The target is Prophage pi2 protein 40.

Target sequence: MEKTIEISGKQITFKSTGAVPKRYKMQFGRDFFADLLAMEGTINKENPSVEEMRKIDFEVFYDIAWTFAKTADSSVQDPLTWLDSFESFPIIEILPELQDMLAASIQTKKK

Starting binder sequence: MSEEEKERLIRKAREKQRYARRLLREYKKNNGSSSSFSGLPPEIMQAVLSAFIFKIRVVIAML

Modelled complex:
């Protein structure tokens, strides 16, 4: 699955493949699915409360975005350098556009 | 989890994603191109995070 999004005037391509969990772990030293499960486990209700939102580690969202960008383009730099190349990085606005890519990282066949 | 439960979860996640996108689109329209997302209204952050969490739940159900 592949999608291009405009961020700070730049066209950024994001890609999700079966390599995403491994690339994420190689870069960040954390398990991709464990981080997703921990986030899901922080919220017991349908909608997170303000207190629950404060407990969410937003670094995971930036790390996921980077992993998708690096999967699409091997010239993408390290996470901090990459984020610094943007005048602003609207992580919350980007999430709804990237969330469909989560399933593509675990699916080997489409139906 | 039954196939009916999985389908219901998939529909819920899709519904929440549409709602979050609508709120973001309306916010951008009223406040121009996004200049900072660290100051988004709590309602919008809640909708986006809820949509993402439900997508994680769908991913879990597919395993």
């Amino acid at each position: 699955m592949e999608k291009t999004i405009e961020i700070s005037g730049k066209q950024i391509t994001f890609k999700s493949t079966g390599a995403v969990p491994k690339r994420y772990k190689m870069q960040f030293g954390r398990d991709f699915f464990a981080d997703l499960l921990a986030m899901e486990g922080t919220i017991n209700k349908e909608n997170p409360s303000v207190e629950e939102m404060r407990k969410i580690d937003f670094e995971v969202f930036y790390d996921i975005a980077w992993t998708f960008a690096k999967t699409a383009d091997s010239s993408v730099q390290d996470p901090l350098t990459w984020l610094d190349s943007f005048e602003s990085f609207p992580i919350i606005e980007i999430l709804p556009e990237l969330q469909d890519m989560l399933a593509a990282s675990i699916q080997t066949k489409k139906k | 989890m039954s196939e009916e439960e999985k389908e219901r979860l998939i529909r819920k996640a899709r519904e929440k994603q549409r709602y979050a996108r609508r709120l973001l689109r309306e916010y951008k329209k009223n406040n121009g191109s996004s200049s900072s997302f660290s100051g988004l209204p709590p309602e919008i952050m809640q909708a986006v995070l809820s949509a993402f969490i439900f997508k994680i739940r769908v991913v879990i159900a597919m395993l």

Every structure and every change in binding here is computed, reflecting how a prediction model judges each variant's interface, and none is measured.

## Round 1

In silico, F52M should sharply lower affinity for the target. Phe52, on the binder's second helix, sits among the target's Met39, Phe61, Leu95, Gln99 and Leu102. With methionine, the binder cannot be placed reliably. A flexible chain probably fills this largely hydrophobic pocket less well than a rigid ring, and we keep the starting sequence as our working design.

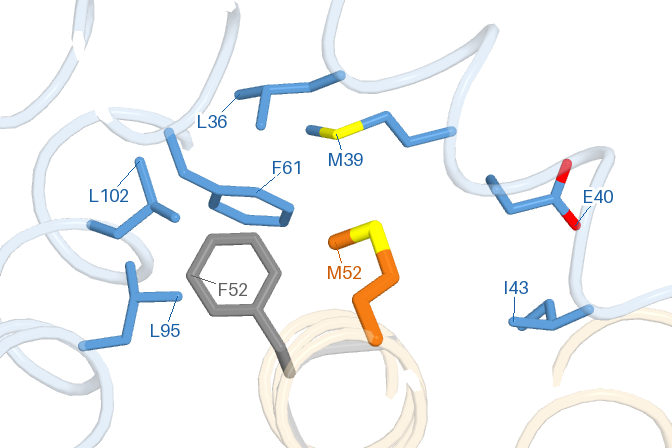
F52M, with the old side chain in gray, the new one in orange and target residues, including Met39, Phe61 and Leu95, in blue. Each close-up shows one of several predicted models, with close polar atoms joined by dashes; the description keeps to bonds found in a majority of the models.

## Round 2

Next we look at I56V, and the predicted call is that it does essentially nothing to binding. The binder's Ile56 rests against the target's Leu36, Met39 and Glu40. The shorter valine lets go of Met39, while the binder's Phe52 picks up Leu36, perhaps compensating. We keep isoleucine.

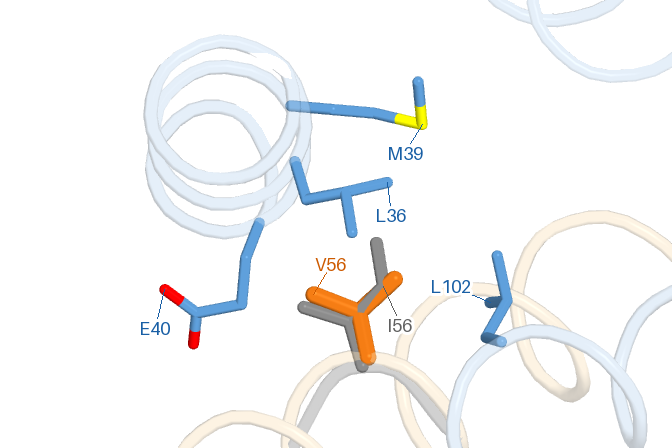
I56V beside the target's Leu36, Met39 and Glu40.

## Round 3

Relative to the working design, K55R seems to disfavor complex formation in the model. The binder's Lys55 lies against the target's Gln99 and Asp100, forming a salt bridge with the latter. Arginine keeps the bridge but loses the close fit against Asp100, and the binder's Arg57 loses its hydrogen bond to the target's Ile43 backbone. The bulkier charged tip may fit less comfortably, and we leave it behind.

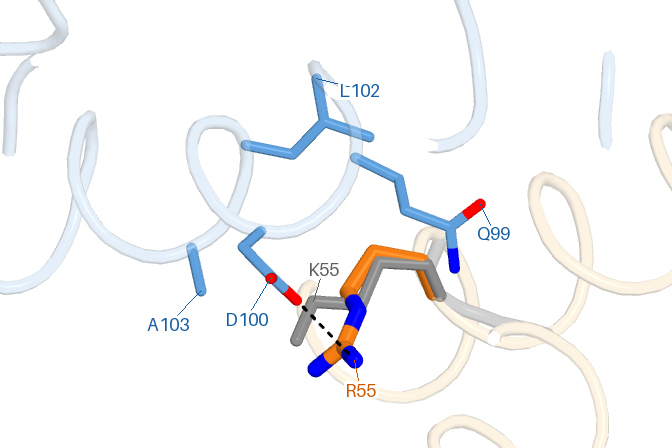
K55R with the target's Gln99 and Asp100.

## Round 4

The thing to know about I53L is that it greatly weakens the predicted interaction. The binder's Ile53 nestles against the target's Met39, Glu40 and Ile43, and leucine yields no trustworthy arrangement of the complex. The two side chains are equally large but branch differently, so shape probably matters here. Isoleucine stays.

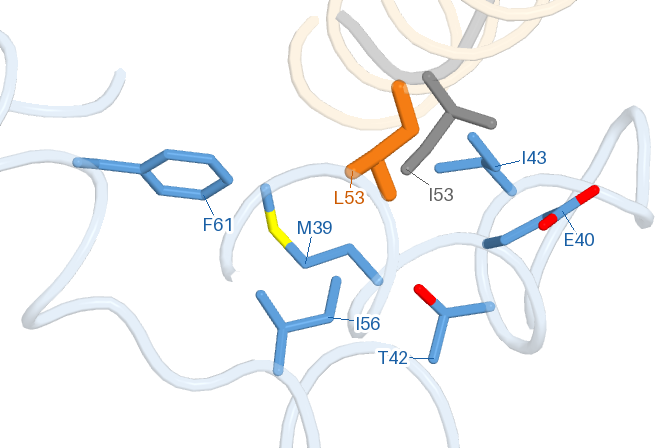
I53L near the target's Met39, Glu40 and Ile43.

## Round 5

After L49N/A51G, the binder is expected to hold on far more loosely than the working design does. Its Leu49 covers the target's Met53, Ile56, Phe58 and Phe61, while its Ala51 only grazes Gln99. The variant's placement is uncertain. Asparagine could be too polar for that patch, or glycine could loosen the helix. We take neither.

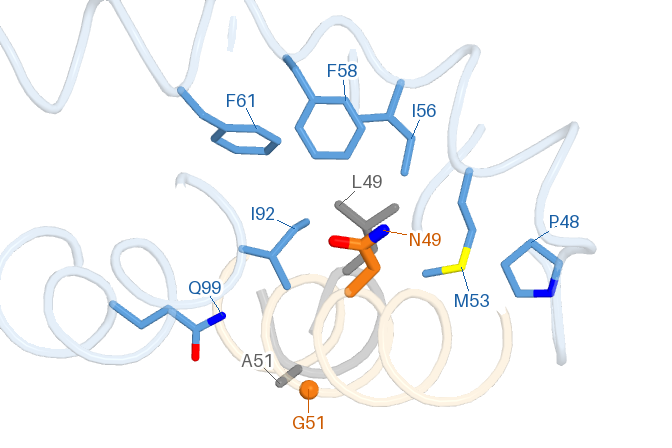
L49N/A51G with the target's Met53, Phe58, Phe61 and Gln99.

## Round 6

The F37K/M45R variant is computed to leave this binder less able to bind. Binder loop position 37 has no lasting target contact with either residue. The binder's Met45 leans on the target's Phe58, whereas arginine merely brushes Ile92. Losing that hydrophobic contact may hurt, though the loop replacement could too. The pair is dropped.

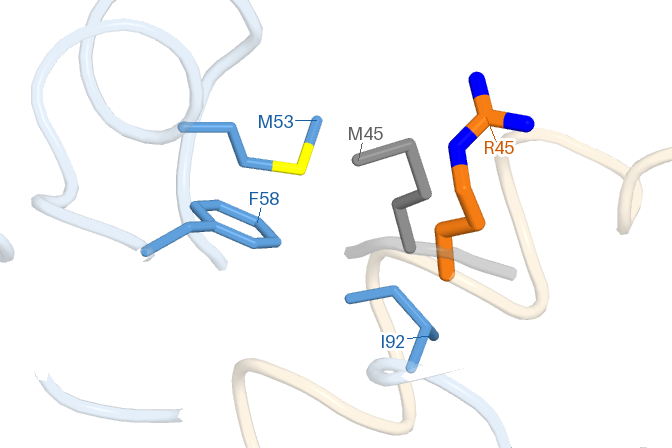
M45R near the target's Phe58 and Ile92.

## Round 7

In silico, P42Y/Q46R should lower affinity. At binder position 42, tyrosine meets the target's Val50 and Met53, where proline hardly reaches Met53. But arginine at 46 gives up glutamine's contact with the target's Asn47 and its hydrogen bond to the Pro48 backbone. That loss may outweigh the added surface, and we keep the original residues.

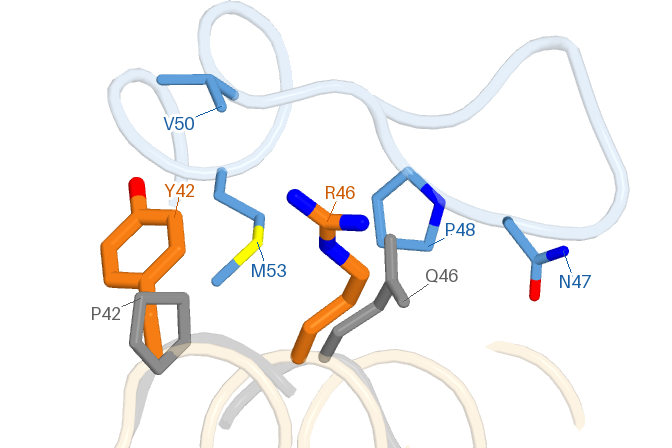
P42Y/Q46R with the target's Asn47, Pro48, Val50 and Met53.

## Round 8

Now S50P/F52R, where the predicted call is a steep drop in binding. The binder's Ser50 hydrogen bonds to the target's Asn47 and the backbone of Glu46. Proline cannot donate such bonds and tends to break helices, while arginine brings charge to the site of the binder's Phe52. Either could explain why no dependable complex emerges, and both are discarded.

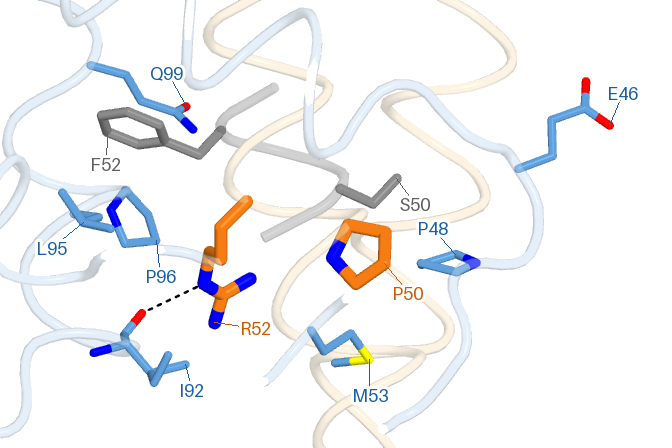
S50P/F52R with the target's Glu46, Pro48, Leu95 and Gln99.

## Round 9

Compared with the working design, A20V appears to disfavor the modelled complex. Ala20, on the binder's first helix, makes no consistent target contact. Valine reaches the target's Pro96, but the neighboring binder Arg21 loses its hydrogen bond to that residue's backbone. The extra bulk may nudge the helix away, so alanine remains.

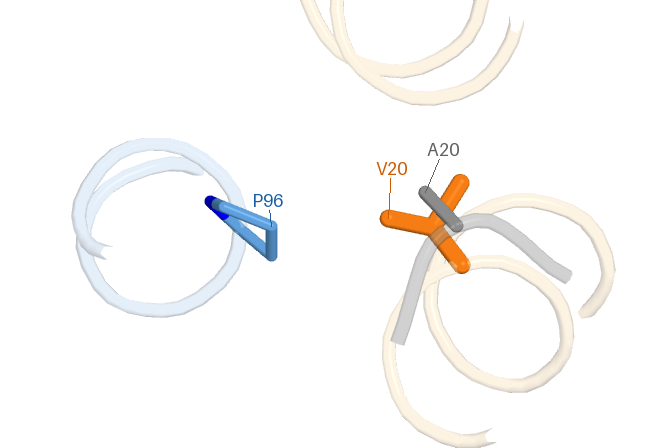
A20V beside the target's Pro96.

## Round 10

What matters about F52W/I60E is that it severely weakens the predicted interaction. The model cannot settle on a position for this binder. Tryptophan may be too large for the pocket that holds the binder's Phe52, and glutamate puts a charge where the binder's Ile60 meets the target's Leu37. We cannot separate the effects, and we keep neither.

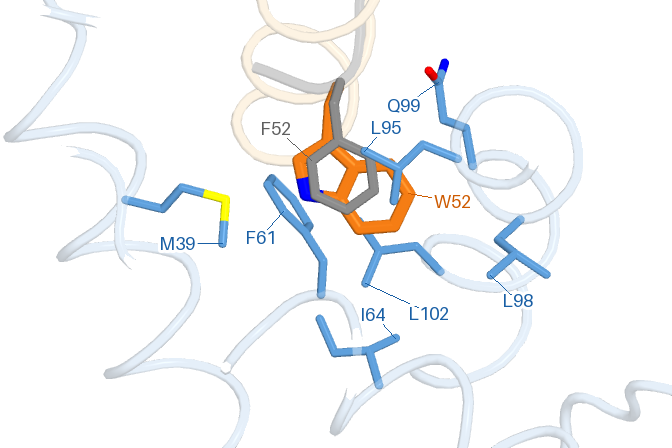
F52W among the target's Met39, Phe61, Leu95 and Leu102.

## Round 11

After K55Q, the binder is predicted to hold on more tightly than the working design does. Glutamine gives up the salt bridge to the target's Asp100, stays against Gln99 and adds Ala103. Elsewhere, the binder's Phe52 reaches the target's Leu98 and its Ala13 backbone hydrogen bonds to Gln99, although its Lys16 loses hold of Glu46. A shorter, neutral side chain may seat the binder better than lysine or arginine does. K55Q joins the working design.

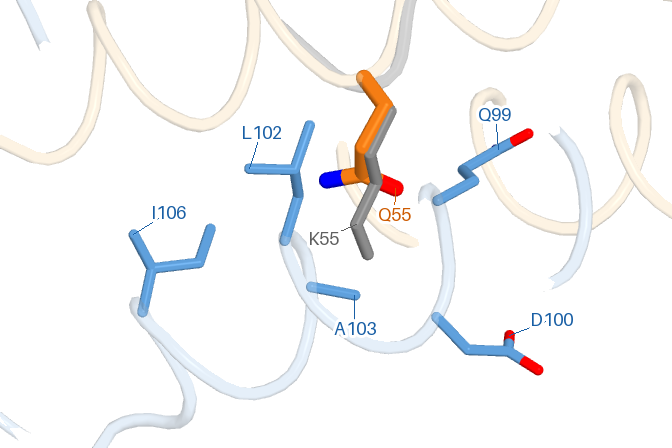
K55Q with the target's Gln99, Asp100 and Ala103.

## Round 12

The A13Y/I56L variant is expected to leave the binder much less able to bind, and its placement is unreliable. Tyrosine adds bulk where the binder's Ala13 backbone approaches the target's Gln99. Leucine at binder position 56 moves the branch point that isoleucine and valine share, possibly spoiling the fit against the target's Leu36 and Glu40. Either may be responsible, and neither is kept.

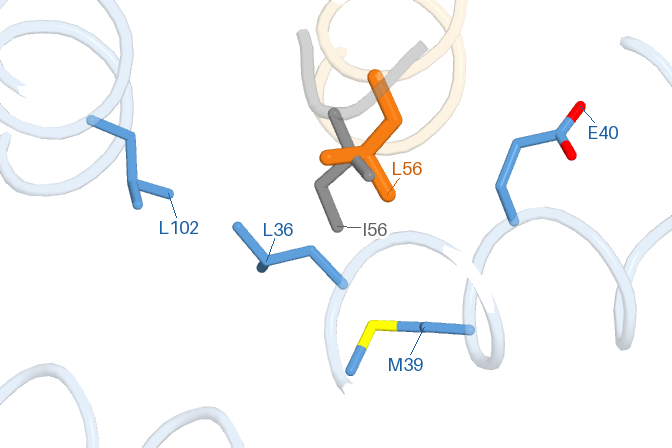
I56L near the target's Leu36, Met39 and Glu40.

## Round 13

In silico, S36E/L49I should raise affinity. Binder loop position 36 stays without a regular target contact. At 49, isoleucine retains the target's Met53 and Ile56 but trades Phe58 and Phe61 for Pro48. The binder's Lys16 also regains its salt bridge to the target's Glu46. The reshaped hydrophobic contact may help, but we cannot credit either replacement alone. Both enter the working design.

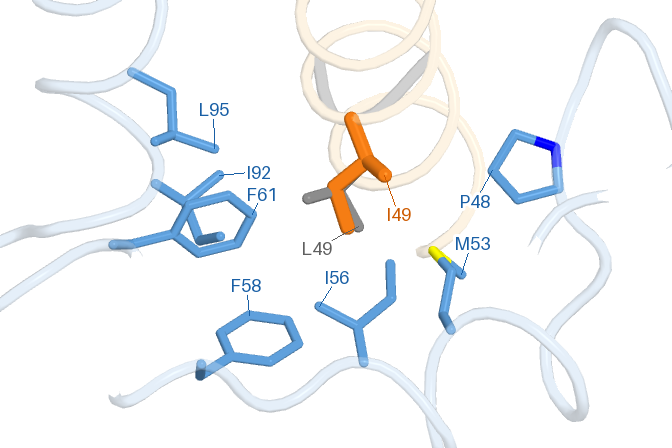
L49I with the target's Pro48, Met53, Ile56 and Phe58.

## Round 14

For L40V, the predicted call is reduced binding. Leucine and valine both touch the target's Ile92 from this binder loop position, and the binder's Ile49 even gains the target's Phe58. The contacts do not explain the decline. We stay with leucine.

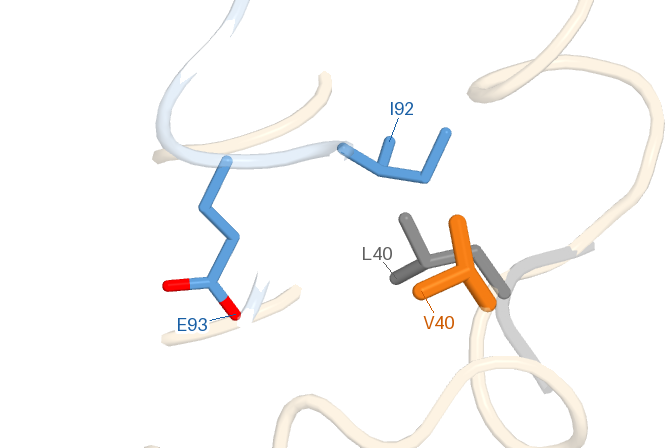
L40V beside the target's Ile92 and Glu93.

## Round 15

Against the working design, S50I/F52I seems to disfavor the computed complex. Isoleucine at binder position 50 touches the target's Pro48 but forfeits serine's hydrogen bonds to Glu46 and Asn47. At 52, isoleucine keeps the target's Phe61, Leu95 and Leu102 while losing Met39, Leu98 and Gln99. Missing polar bonds and an underfilled pocket may both contribute, so we pass on the pair.

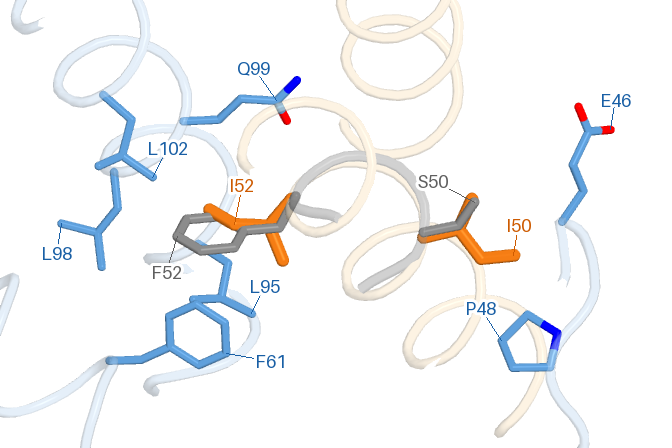
S50I/F52I with the target's Glu46, Pro48, Phe61 and Leu95.

## Round 16

The point about A51V/F52V is that it greatly weakens the modelled interaction. The binder shifts on the target. Its position 51 loses a backbone hydrogen bond to the target's Gln99 and only skims Leu95 and Pro96. Valine at 52 reaches the target's Ile43 but loses Leu98, Gln99 and Leu102, and the binder's salt bridges to Glu46 break. Added bulk at 51, lost bulk at 52, or both may unseat the helix. The working design stands.

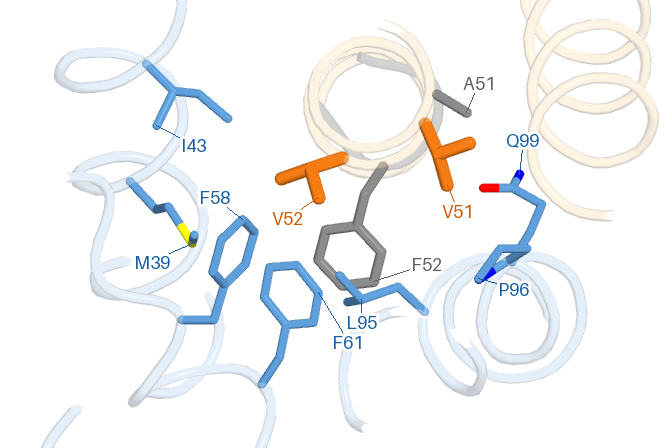
A51V/F52V with the target's Ile43, Phe61, Leu95 and Gln99.

## The design and its target

The best design carries S36E/L49I/K55Q. It is predicted to bind far better than the starting sequence, with a confidently modelled interface.

Final sequence: MSEEEKERLIRKAREKQRYARRLLREYKKNNGSSSEFSGLPPEIMQAVISAFIFQIRVVIAML

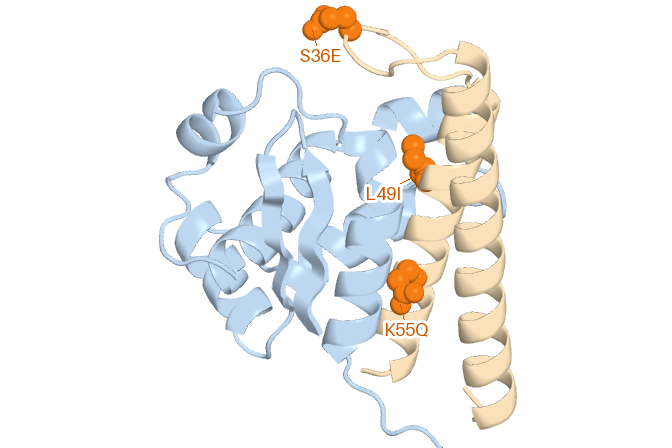
The final complex, with the target in pale blue, the binder in pale orange and side chains that differ from the start as orange spheres.

So what does this target want? The predictions favor a closely fitted hydrophobic face on the binder's second helix. Phe52 fills the pocket around the target's Met39, Phe61, Leu95 and Leu102, and every variant replacing it fares worse, though only methionine is tried alone. Binder position 53 prefers isoleucine to leucine, 56 accepts isoleucine or valine, and 49 does well with isoleucine, at least alongside Glu36. In the binder's loop, Leu40 is favored over valine.

Around that face, the predictions favor neutral glutamine at binder position 55 and a small alanine at 20. The best design also retains hydrogen bonds from its Gln46 and Ser50 to the target's loop at Glu46 to Pro48, and salt bridges from its Lys12, Lys16, Arg21, Lys28 and Arg57 to the target's acidic residues.

They suggest avoiding charged or polar side chains on the hydrophobic face, proline or glycine in mid-helix, and extra bulk at binder positions 13 and 51, although these warnings come from paired replacements.